Side-chain changes in a minibinder for a Geobacillus HD-GYP protein

The target was an HD-GYP domain-containing protein from Geobacillus.

Target sequence: MVRVNRSRLREGCVLADDVLGPTKRPIIPKNTIITEPLLHVLEKFLIDEVEIEPVLANGEPFFEEDVIGTTAHRQPISSYLQAVQRYKQLFQSWQSGLPIEIREIRELIIPLLEQMAHAKHDLLTVRHYASKDDYLYHHAVSVGVIAGLLAMELGYSEGECYQVALAGALADCGMAKVSKQVLWKSSALTEAEFNEVKQHPIFGYRMVQKIPALTHGAKLAVLQHHERKDGSGYPLGVQAEKIHPYSLIVAVADVFHAMTSERLYRRKQSPFRAIETIWREQPSKLDAQAVAALINGLIGLQKGTIVRLSDGQRAEVISARSDDPVRPIVKIIETGQLLPLNQRRDLFIDEIL

Starting minibinder sequence: GKRRRPPTEALVETFAQLYEGLYEALKNSTYSEAAKQALIRIMDAHFKKIMNEDDPEKRERLLERAREKIAFLRANPNAPDREVIRYARQ

Predicted complex (target, then binder):
């Protein structure tokens, strides 16, 4: 949900919360679609701000500069949201026992991957449009796109990048076989419930194993995307030499998206905070080349980039030449002060504007 | 570093078949939920040994032992928890 000034509202906005009048009694209920008459009601009652959903009633994203920055593009974000809704429909069909139709996944992921290769900032921005209830579908689409982009940065052929993207999008397809009670539980899982969730890579492998259009590497990535190089992963706990390179790429995309996304019981992190955590704390578990591809290919903190810091200040990147790639020297826009972020561990880059 | 040796398609397909057999045997059994979880952990450890074994003859012997364990569970769906867990650990 997004809190916005009344002057930024337009027809088609959806209220995310009740609007309260001066007496603190509801005057417009949540889920109401804003119309021209309702805009006049808000003015009459002197309601300056309301909570709205980040997606309009027609399915298009609501753009507000304070939420998504000034460089976000409507078309890539709209395309992403359409892909998520399509994936949700397909996932529900798998829950009903229907097989995966690989053509439909290709049509969903490949055009989006190609679009996002030229709109990587917008790909980072889509996390603001995810709801807690739709996390699973957002995660699948995002992991597919991110994994494909990582493969491109690593120099894989076009066909291999498509296979990695398909594997990323299908990595969690086995969640369709997890019981709905466990799948959507809002509280911590018991050991038995978590063990059921840990079966999803095996369930997913069985769902994709006979699909001729997927290579063995892509099918194996569905099975192995929770394996870790030190053997601490699942389902089998195999070590680095037994893990397919596609699996290692999907694992990095999976962890990154999970850390940057809001879930039922976890707050989202800044992409830059997530990358710093992965880079510092995961070197024995995740593939170093894939993590480097994430930093170099997806983030991109070039000189002149305008960012918002964790304390709300706006800054310009001056130098990105350090052993600490998400902590450049910045210049605070309002004061002109130069600030080496590697010497200010209390601050981090929150967003590219 | 070591050369990468991901499992072959044939090996992974055999694993998926064996896992399906395990799941069906547990579904058709009267074992407690705690025993079913213990059997899954035991068989996961066994499959891990199979997947990490580079010697084809040793791998085949591990595969045959996994088949024997699953056949035992199929044949003994009403056996006591302790008995099936003891057999699977061997």
């Amino acid at each position: 949900m997004v809190r916005v000034n009344r002057s930024r509202l337009r027809e088609g906005c959806v209220l995310a919360d009740d609007v309260l009048g001066p007496t603190k009694r509801p005057i417009i209920p949540k889920n109401t679609i804003i119309t021209e008459p309702l805009l006049h009601v808000l003015e009459k009652f002197l309601i300056d701000e309301v909570e709205i959903e980040p997606v309009l009633a027609n399915g298009e994203p609501f753009f507000e500069e304070d939420v998504i920055g000034t460089t976000a593009h409507r078309q890539p974000i709209s395309s992403y949201l359409q892909a998520v809704q399509r994936y949700k429909q397909l996932f529900q069909s798998w829950q009903s026992g229907l097989p995966i139709e690989i053509r439909e996944i290709r049509e969903l992921i490949i055009p989006l991957l190609e679009q996002m290769a030229h709109a990587k900032h917008d790909l980072l921005t889509v996390r603001h449009y995810a709801s807690k209830d739709d996390y699973l579908y957002h995660h699948a689409v995002s992991v597919g796109v991110i994994a494909g982009l990582l493969a491109m940065e690593l120099g894989y052929s076009e066909g291999e990048c498509y296979q990695v993207a398909l594997a990323g999008a299908l990595a969690d397809c086995g969640m369709a076989k997890v019981s709905k009670q466990v799948l959507w539980k809002s509280s911590a899982l018991t050991e038995a419930e978590f063990n059921e969730v840990k079966q999803h890579p095996i369930f997913g492998y069985r769902m994709v194993q006979k699909i001729p259009a997927l290579t063995h590497g892509a099918k194996l990535a569905v099975l192995q995307h929770h394996e870790r190089k030190d053997g601490s992963g699942y389902p089998l706990g195999v070590q680095a030499e037994k893990i397919h390179p596609y699996s290692l790429i999907v694992a990095v995309a999976d962890v990154f998206h999970a850390m940057t996304s809001e879930r039922l019981y976890r707050r989202k992190q800044s992409p830059f905070r997530a990358i710093e955590t992965i880079w510092r704390e995961q070197p024995s578990k995740l593939d170093a080349q894939a993590v480097a591809a994430l930093i170099n290919g997806l983030i991109g903190l070039q000189k002149g980039t305008i960012v918002r810091l964790s304390d709300g200040q706006r800054a310009e990147v001056i130098s990105a030449r350090s052993d600490d790639p998400v902590r450049p020297i910045v210049k605070i826009i309002e004061t002109g002060q130069l600030l080496p972020l590697n010497q200010r561990r209390d601050l981090f880059i929150d967003e590219i504007l | 570093g070591k050369r990468r040796r991901p499992p072959t398609e044939a090996l992974v397909e055999t694993f998926a078949q064996l896992y399906e057999g395990l799941y069906e045997a547990l579904k058709n059994s009267t074992y407690s939920e705690a025993a079913k979880q213990a059997l899954i952990r035991i068989m996961d450890a066994h499959f891990k040994k199979i997947m990490n074994e580079d010697d084809p003859e040793k791998r085949e012997r591990l595969l045959e032992r996994a088949r024997e364990k699953i056949a035992f569970l199929r044949a003994n769906p009403n056996a006591p928890d302790r008995e099936v867990i003891r057999y699977a650990r061997q």

Every structure and effect described here came from a computed prediction of the interface, not from measurement.

The first design had tyrosine in place of Arg5, asparagine in place of Glu9 and valine in place of Tyr19. It was a poorer predicted binder than the start. In the binder's N-terminal loop, Tyr5 kept the backbone hydrogen bond to target Glu241 and removed a positive charge near target Lys242. In the first helix, Asn9 hydrogen-bonded to target Tyr205 and His216 but gave up the salt bridge to Lys219, while Val19 still lay against target Ile202. Elsewhere, binder Pro7, Ala16 and Lys48 lost their packing against target Leu220, Tyr205 and Leu236, respectively. The fit may have loosened overall, though no single change could be blamed. The starting sequence remained the working design.

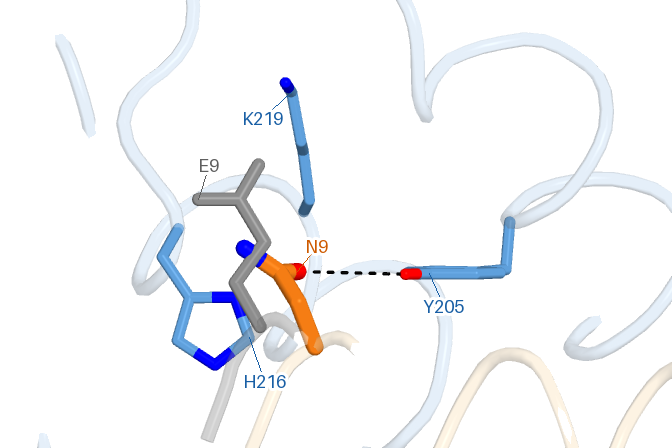
Asparagine in place of Glu9, with the old side chain in gray, the new one in orange and target Tyr205, His216 and Lys219 in blue. Each close-up shows one of several predicted models, with close polar atoms joined by dashes; the discussion ignores those that don't recur across predictions.

Arginine in place of Lys48, in the second helix, was predicted to be tolerated. The lysine had rested against target Leu236 and Gly237 and donated a hydrogen bond to the Gly237 backbone. Arginine kept only the packing against Gly237, and binder Pro7 no longer packed against target Leu220. Another long, positive side chain apparently served about as well despite these losses. With nothing gained, the working design kept its lysine.

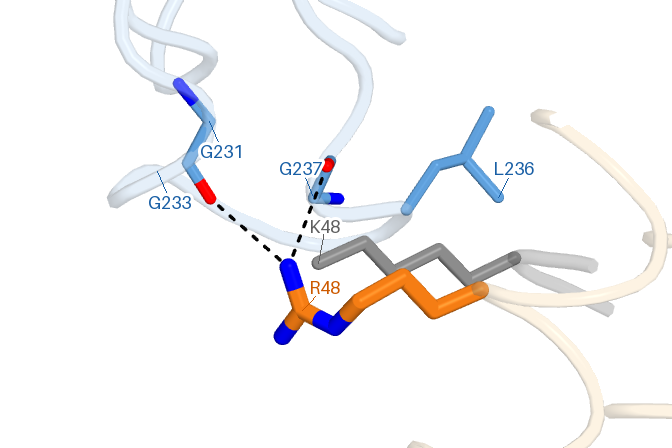
Arginine in place of Lys48, with target Gly231, Gly233, Leu236 and Gly237.

With isoleucine in place of Glu13, the next design was a far poorer predicted binder. This first-helix glutamate had only grazed target Tyr205 and Gln209, yet the variant could not be placed on the target with confidence. Such slight contacts did not explain so large an effect. A beta-branched, nonpolar residue may have suited neither the helix nor its polar surroundings, and the change was dropped.

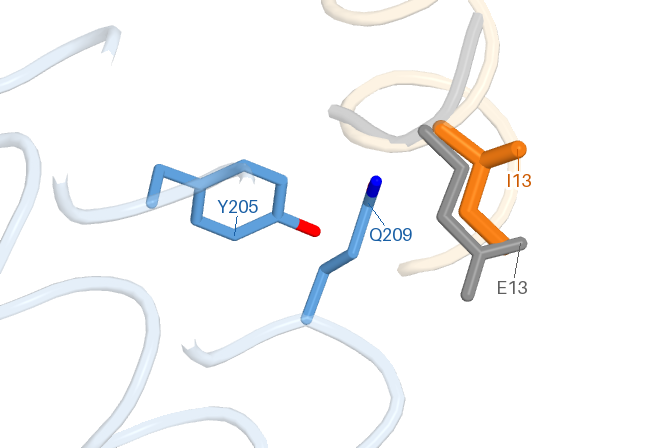
Isoleucine in place of Glu13, laid onto the earlier design's pose beside target Tyr205 and Gln209.

Arginine in place of Lys49 was predicted to be neutral. Neither side chain made a lasting contact with the target from this second-helix position, although the binder's neighboring Lys48 lost its packing against target Leu236. Exchanging one positive residue for another outside the contact surface probably altered little, and the working design stayed as it was.

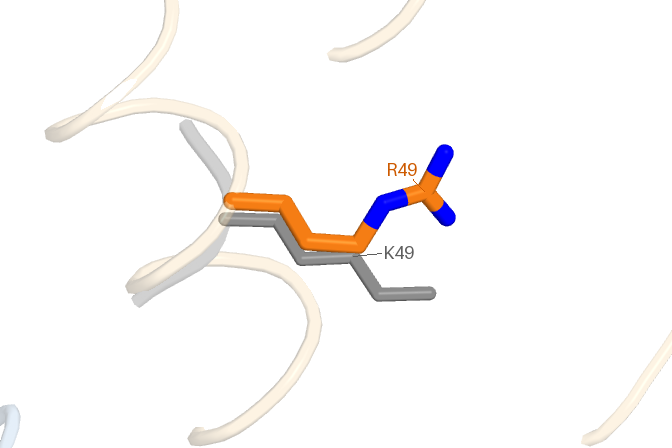
Arginine in place of Lys49, with no target residue near enough to be drawn.

Glycine in place of Pro6 was predicted to be damaging. The proline had sat against target His244, whereas glycine merely brushed target Lys242. The loss spread along the binder's loop: Arg4 lost its hydrogen bond to the backbone of target Ile243 and its packing against Pro245, and Arg5 lost its backbone pairing with target Glu241. A new salt bridge between binder Glu13 and target Arg206 did not make up for this. Proline restricts a backbone and glycine frees it, so Pro6 probably held its neighbors in position as well as making its own contact. The proline was retained.

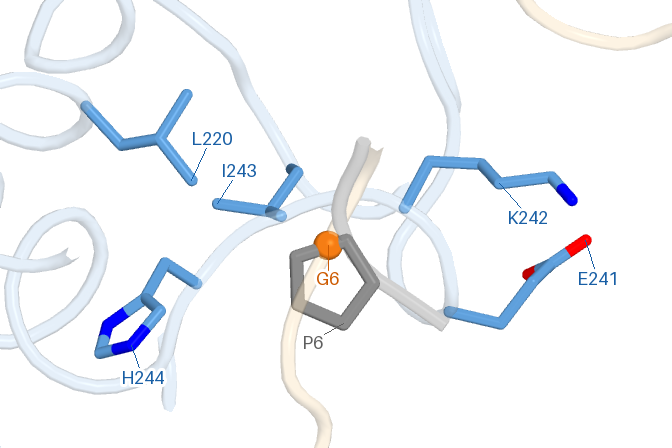
Glycine in place of Pro6, with target Leu220, Glu241, Lys242, Ile243 and His244.

Glutamine in place of Glu9, phenylalanine in place of Tyr19 and aspartate in place of Lys48 together made a much poorer predicted binder. No reliable binding arrangement emerged, leaving only the old contacts to interpret. Glutamine removed the charge that had paired with target Lys219, and phenylalanine took the hydroxyl off the ring beside target Ile202. Aspartate put a short acid where a long base had reached target Leu236 and Gly237. Any of these could have contributed, and none was carried forward.

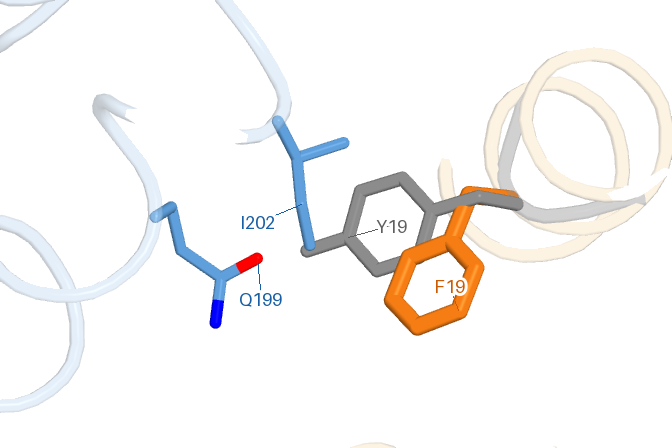
Phenylalanine in place of Tyr19, overlaid on the earlier design's pose with target Gln199 and Ile202.

Another design combined tyrosine in place of Phe15, methionine in place of Lys48 and aspartate in place of Asn52. The set was predicted to be severely damaging, and the binder's position became uncertain. Phe15 had nestled against target Ile202 and Leu236, a nonpolar setting where an added hydroxyl could be costly to bury. Methionine could not donate lysine's hydrogen bond to target Gly237, and aspartate brought a charge where Asn52 had lightly met target Val238, Gln239 and Lys242. These possible causes could not be separated, and the working design was unchanged.

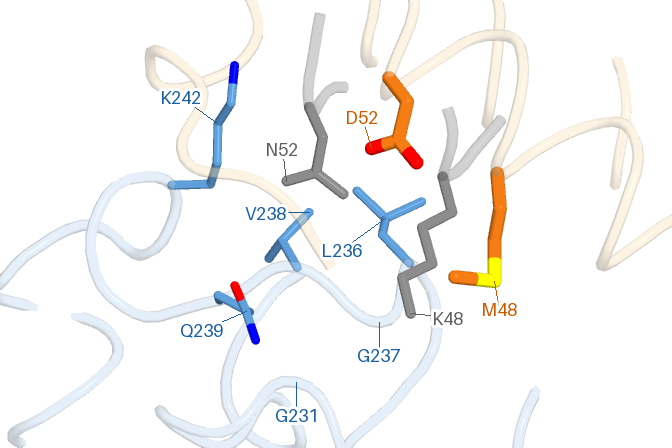
Methionine in place of Lys48 and aspartate in place of Asn52, with target Gly231, Leu236, Gly237, Val238, Gln239 and Lys242.

Phenylalanine in place of Tyr19, methionine in place of Phe47 and tyrosine in place of Met51 gave a far poorer predicted binder, with no dependable placement on the target. In the binder's second helix, Met51 had packed against target Leu236 and Phe47 had skimmed the same residue, while Tyr19 in the first helix had lain against target Ile202. A rigid ring may have fitted badly where flexible methionine had been, but the accompanying changes left that open. All three were set aside.

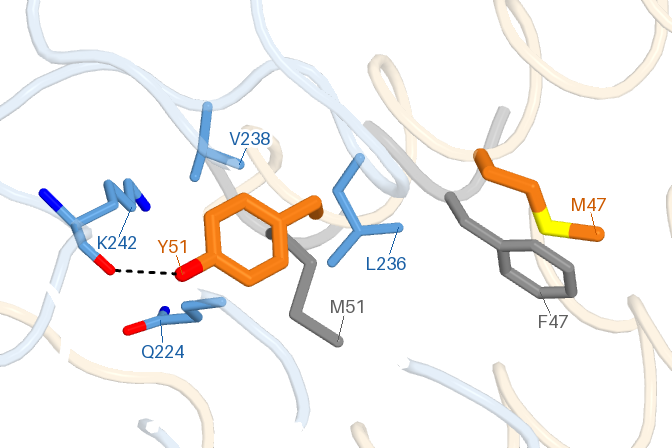
Tyrosine in place of Met51 and methionine in place of Phe47, with target Gln224, Leu236, Val238 and Lys242.

Alanine in place of Asp44 was predicted to be advantageous. The aspartate, in the second helix, had no consistent partner on the target, and alanine made only glancing contact with target Pro235 and Leu236. Direct contact therefore explained little. Alanine favors a helix more than aspartate does, and it may also have spared the cost of holding an unpaired charge near nonpolar target residues. This became the working design.

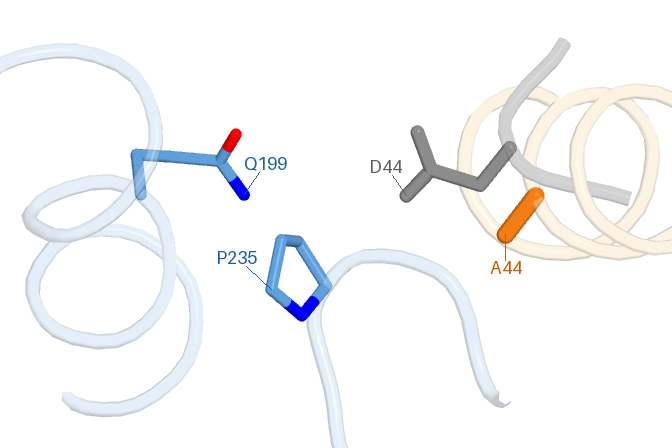
Alanine in place of Asp44, with target Gln199 and Pro235.

On that background, proline in place of Arg3 was predicted to be tolerated. Old and new residues alike only just reached target Glu241, suggesting that this loop position depended little on its charge or side-chain length. The change was not adopted from this design.

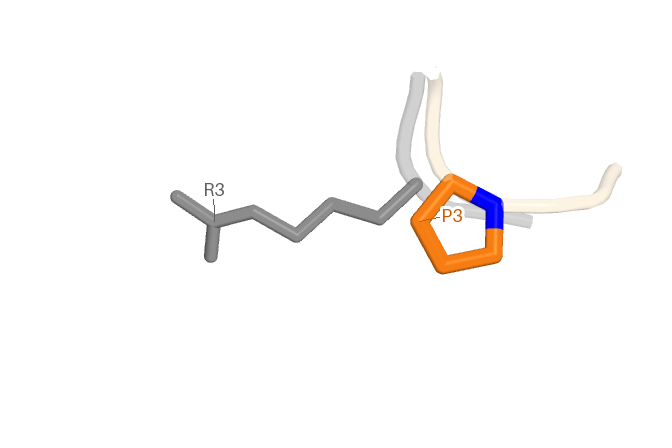
Proline in place of Arg3, with no target residue close enough to show.

Leucine in place of Thr8, isoleucine in place of Phe47 and tyrosine in place of Met51 were jointly predicted to be very damaging. Thr8, in the binder's loop, had made faint contact with target His216, as had binder Phe47 with target Leu236. Met51 had been more closely engaged, lying against target Leu236 and Val238. The variant had no trustworthy pose and was discarded. Both designs containing Tyr51 had now fared badly, but both also replaced Phe47, so neither position could be singled out.

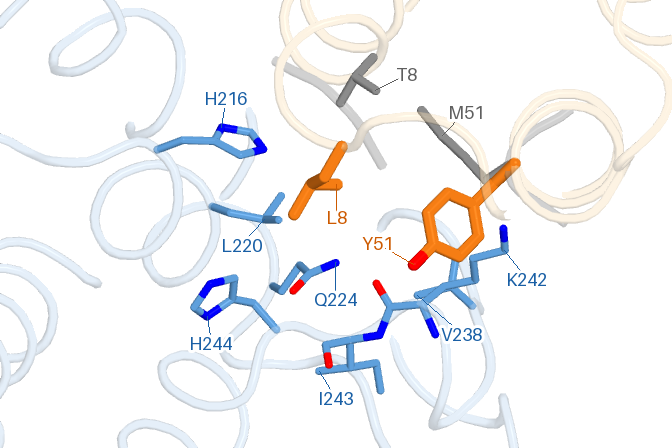
Tyrosine in place of Met51 and leucine in place of Thr8, laid onto the earlier design's pose with target residues including His216, Leu220, Val238 and Lys242.

Proline in place of Arg3, histidine in place of Tyr19 and serine in place of Arg41 produced a better predicted binder. Tyr19 had leaned on target Gln199 and Ile202. Histidine, a smaller ring whose nitrogens can donate or accept hydrogen bonds, stayed against Ile202 and formed such a bond with Gln199. In the second helix, Ser41 gave up arginine's salt bridge to target Glu191, while Pro3 again only brushed target Glu241. Binder Val12 also lost its packing against target Leu220, and binder Lys48 its hydrogen bond to target Gly237. Since Pro3 alone had been neutral, the gain plausibly came from His19, Ser41 or the combination. All three changes entered the working design.

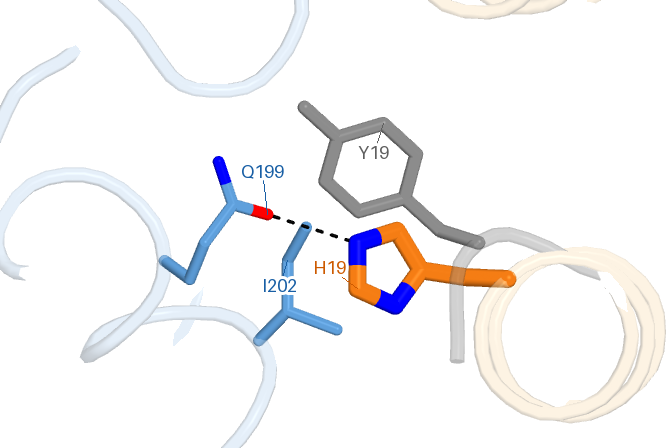
Histidine in place of Tyr19, with target Gln199 and Ile202.

With tryptophan in place of Glu20, the design was a poorer predicted binder. This first-helix glutamate had both lain along target Arg206 and formed a salt bridge with it. Tryptophan preserved only the packing. The charge pairing seemed to be worth more here than a large aromatic surface, and Glu20 stayed.

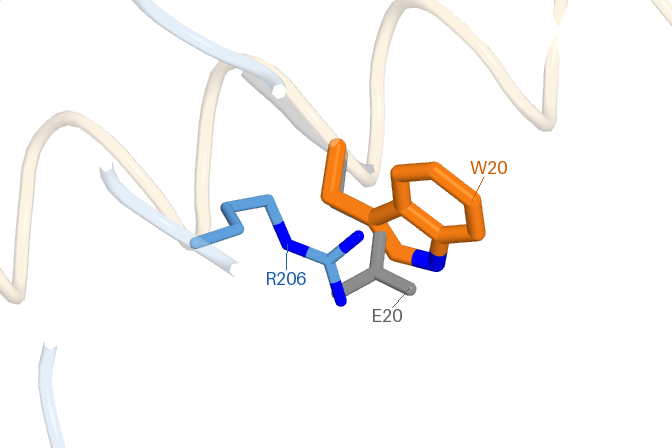
Tryptophan in place of Glu20, with target Arg206.

Leucine in place of Ala16, one turn earlier in the same helix, was predicted to be advantageous. Alanine had packed against target Tyr205, with a backbone hydrogen bond to Arg206, whereas leucine spread across target Ile202, Tyr205 and Arg206. Nearby, binder Val12 gained packing against target Leu223, and binder Glu13 gained a salt bridge to target Arg206 and a hydrogen bond to Gln209. In exchange, binder Glu9 lost its bonds to target His216 and Lys219, and binder Glu20 its packing against target Arg206. Leucine probably filled space that alanine had left open, letting the helix settle a little differently. It joined the working design.

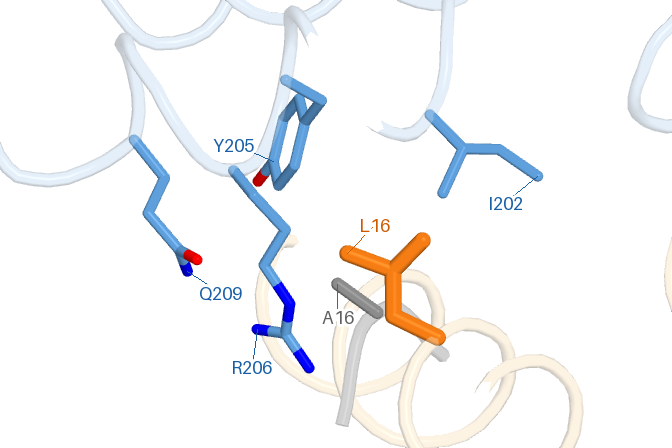
Leucine in place of Ala16, with target Ile202, Tyr205, Arg206 and Gln209.

Asparagine in place of Lys2 left predicted binding about the same. The lysine had packed against target Glu241 and paired with its charge, while the shorter, neutral asparagine scarcely reached it. Binder Arg59 also came near the like charge of target Lys242. A salt bridge so close to the chain's end may have been too mobile to contribute much. The working design kept Lys2.

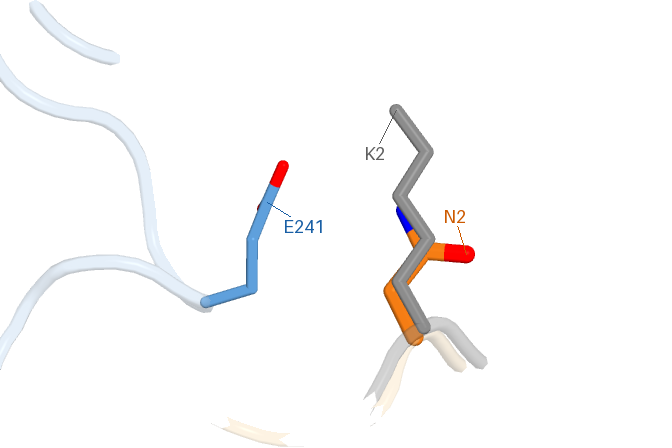
Asparagine in place of Lys2, with target Glu241.

The best design overall carried proline in place of Arg3, leucine in place of Ala16, histidine in place of Tyr19, serine in place of Arg41 and alanine in place of Asp44. It was a far better predicted binder than the start, and its interface was modelled with confidence.

Final sequence: GKPRRPPTEALVETFLQLHEGLYEALKNSTYSEAAKQALISIMAAHFKKIMNEDDPEKRERLLERAREKIAFLRANPNAPDREVIRYARQ

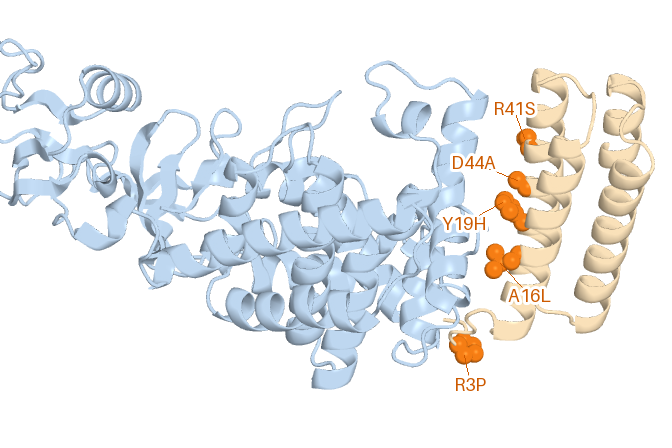
The whole final complex, with the target in pale blue, the binder in pale orange and the side chains that differ from the start as orange spheres.

Against this target, the predictions favored a first helix with a nonpolar center and polar edges. Binder Val12, Phe15 and Leu16 covered target Ile202, Tyr205, Leu223 and Leu236, with leucine preferred to alanine at position 16. Beside them, binder Glu13 and Glu20 paired with target Arg206, and binder His19 hydrogen-bonded to target Gln199, although histidine was never tested alone. In the binder's loop, proline at position 6 appeared to support the bonds from Arg4 and Arg5 to the target backbone around Glu241. In the second helix, the favored design had a small, uncharged residue at 44, a long positive one at 48, methionine at 51 and asparagine at 52, set along the target loop around Leu236 and Gly237.

The predictions argued against glycine at binder position 6 and against trading the glutamates at 13 or 20 for bulky nonpolar residues. Less certainly, because the changes came in groups, they also discouraged disturbing binder Phe15, Phe47 and Met51 around target Leu236.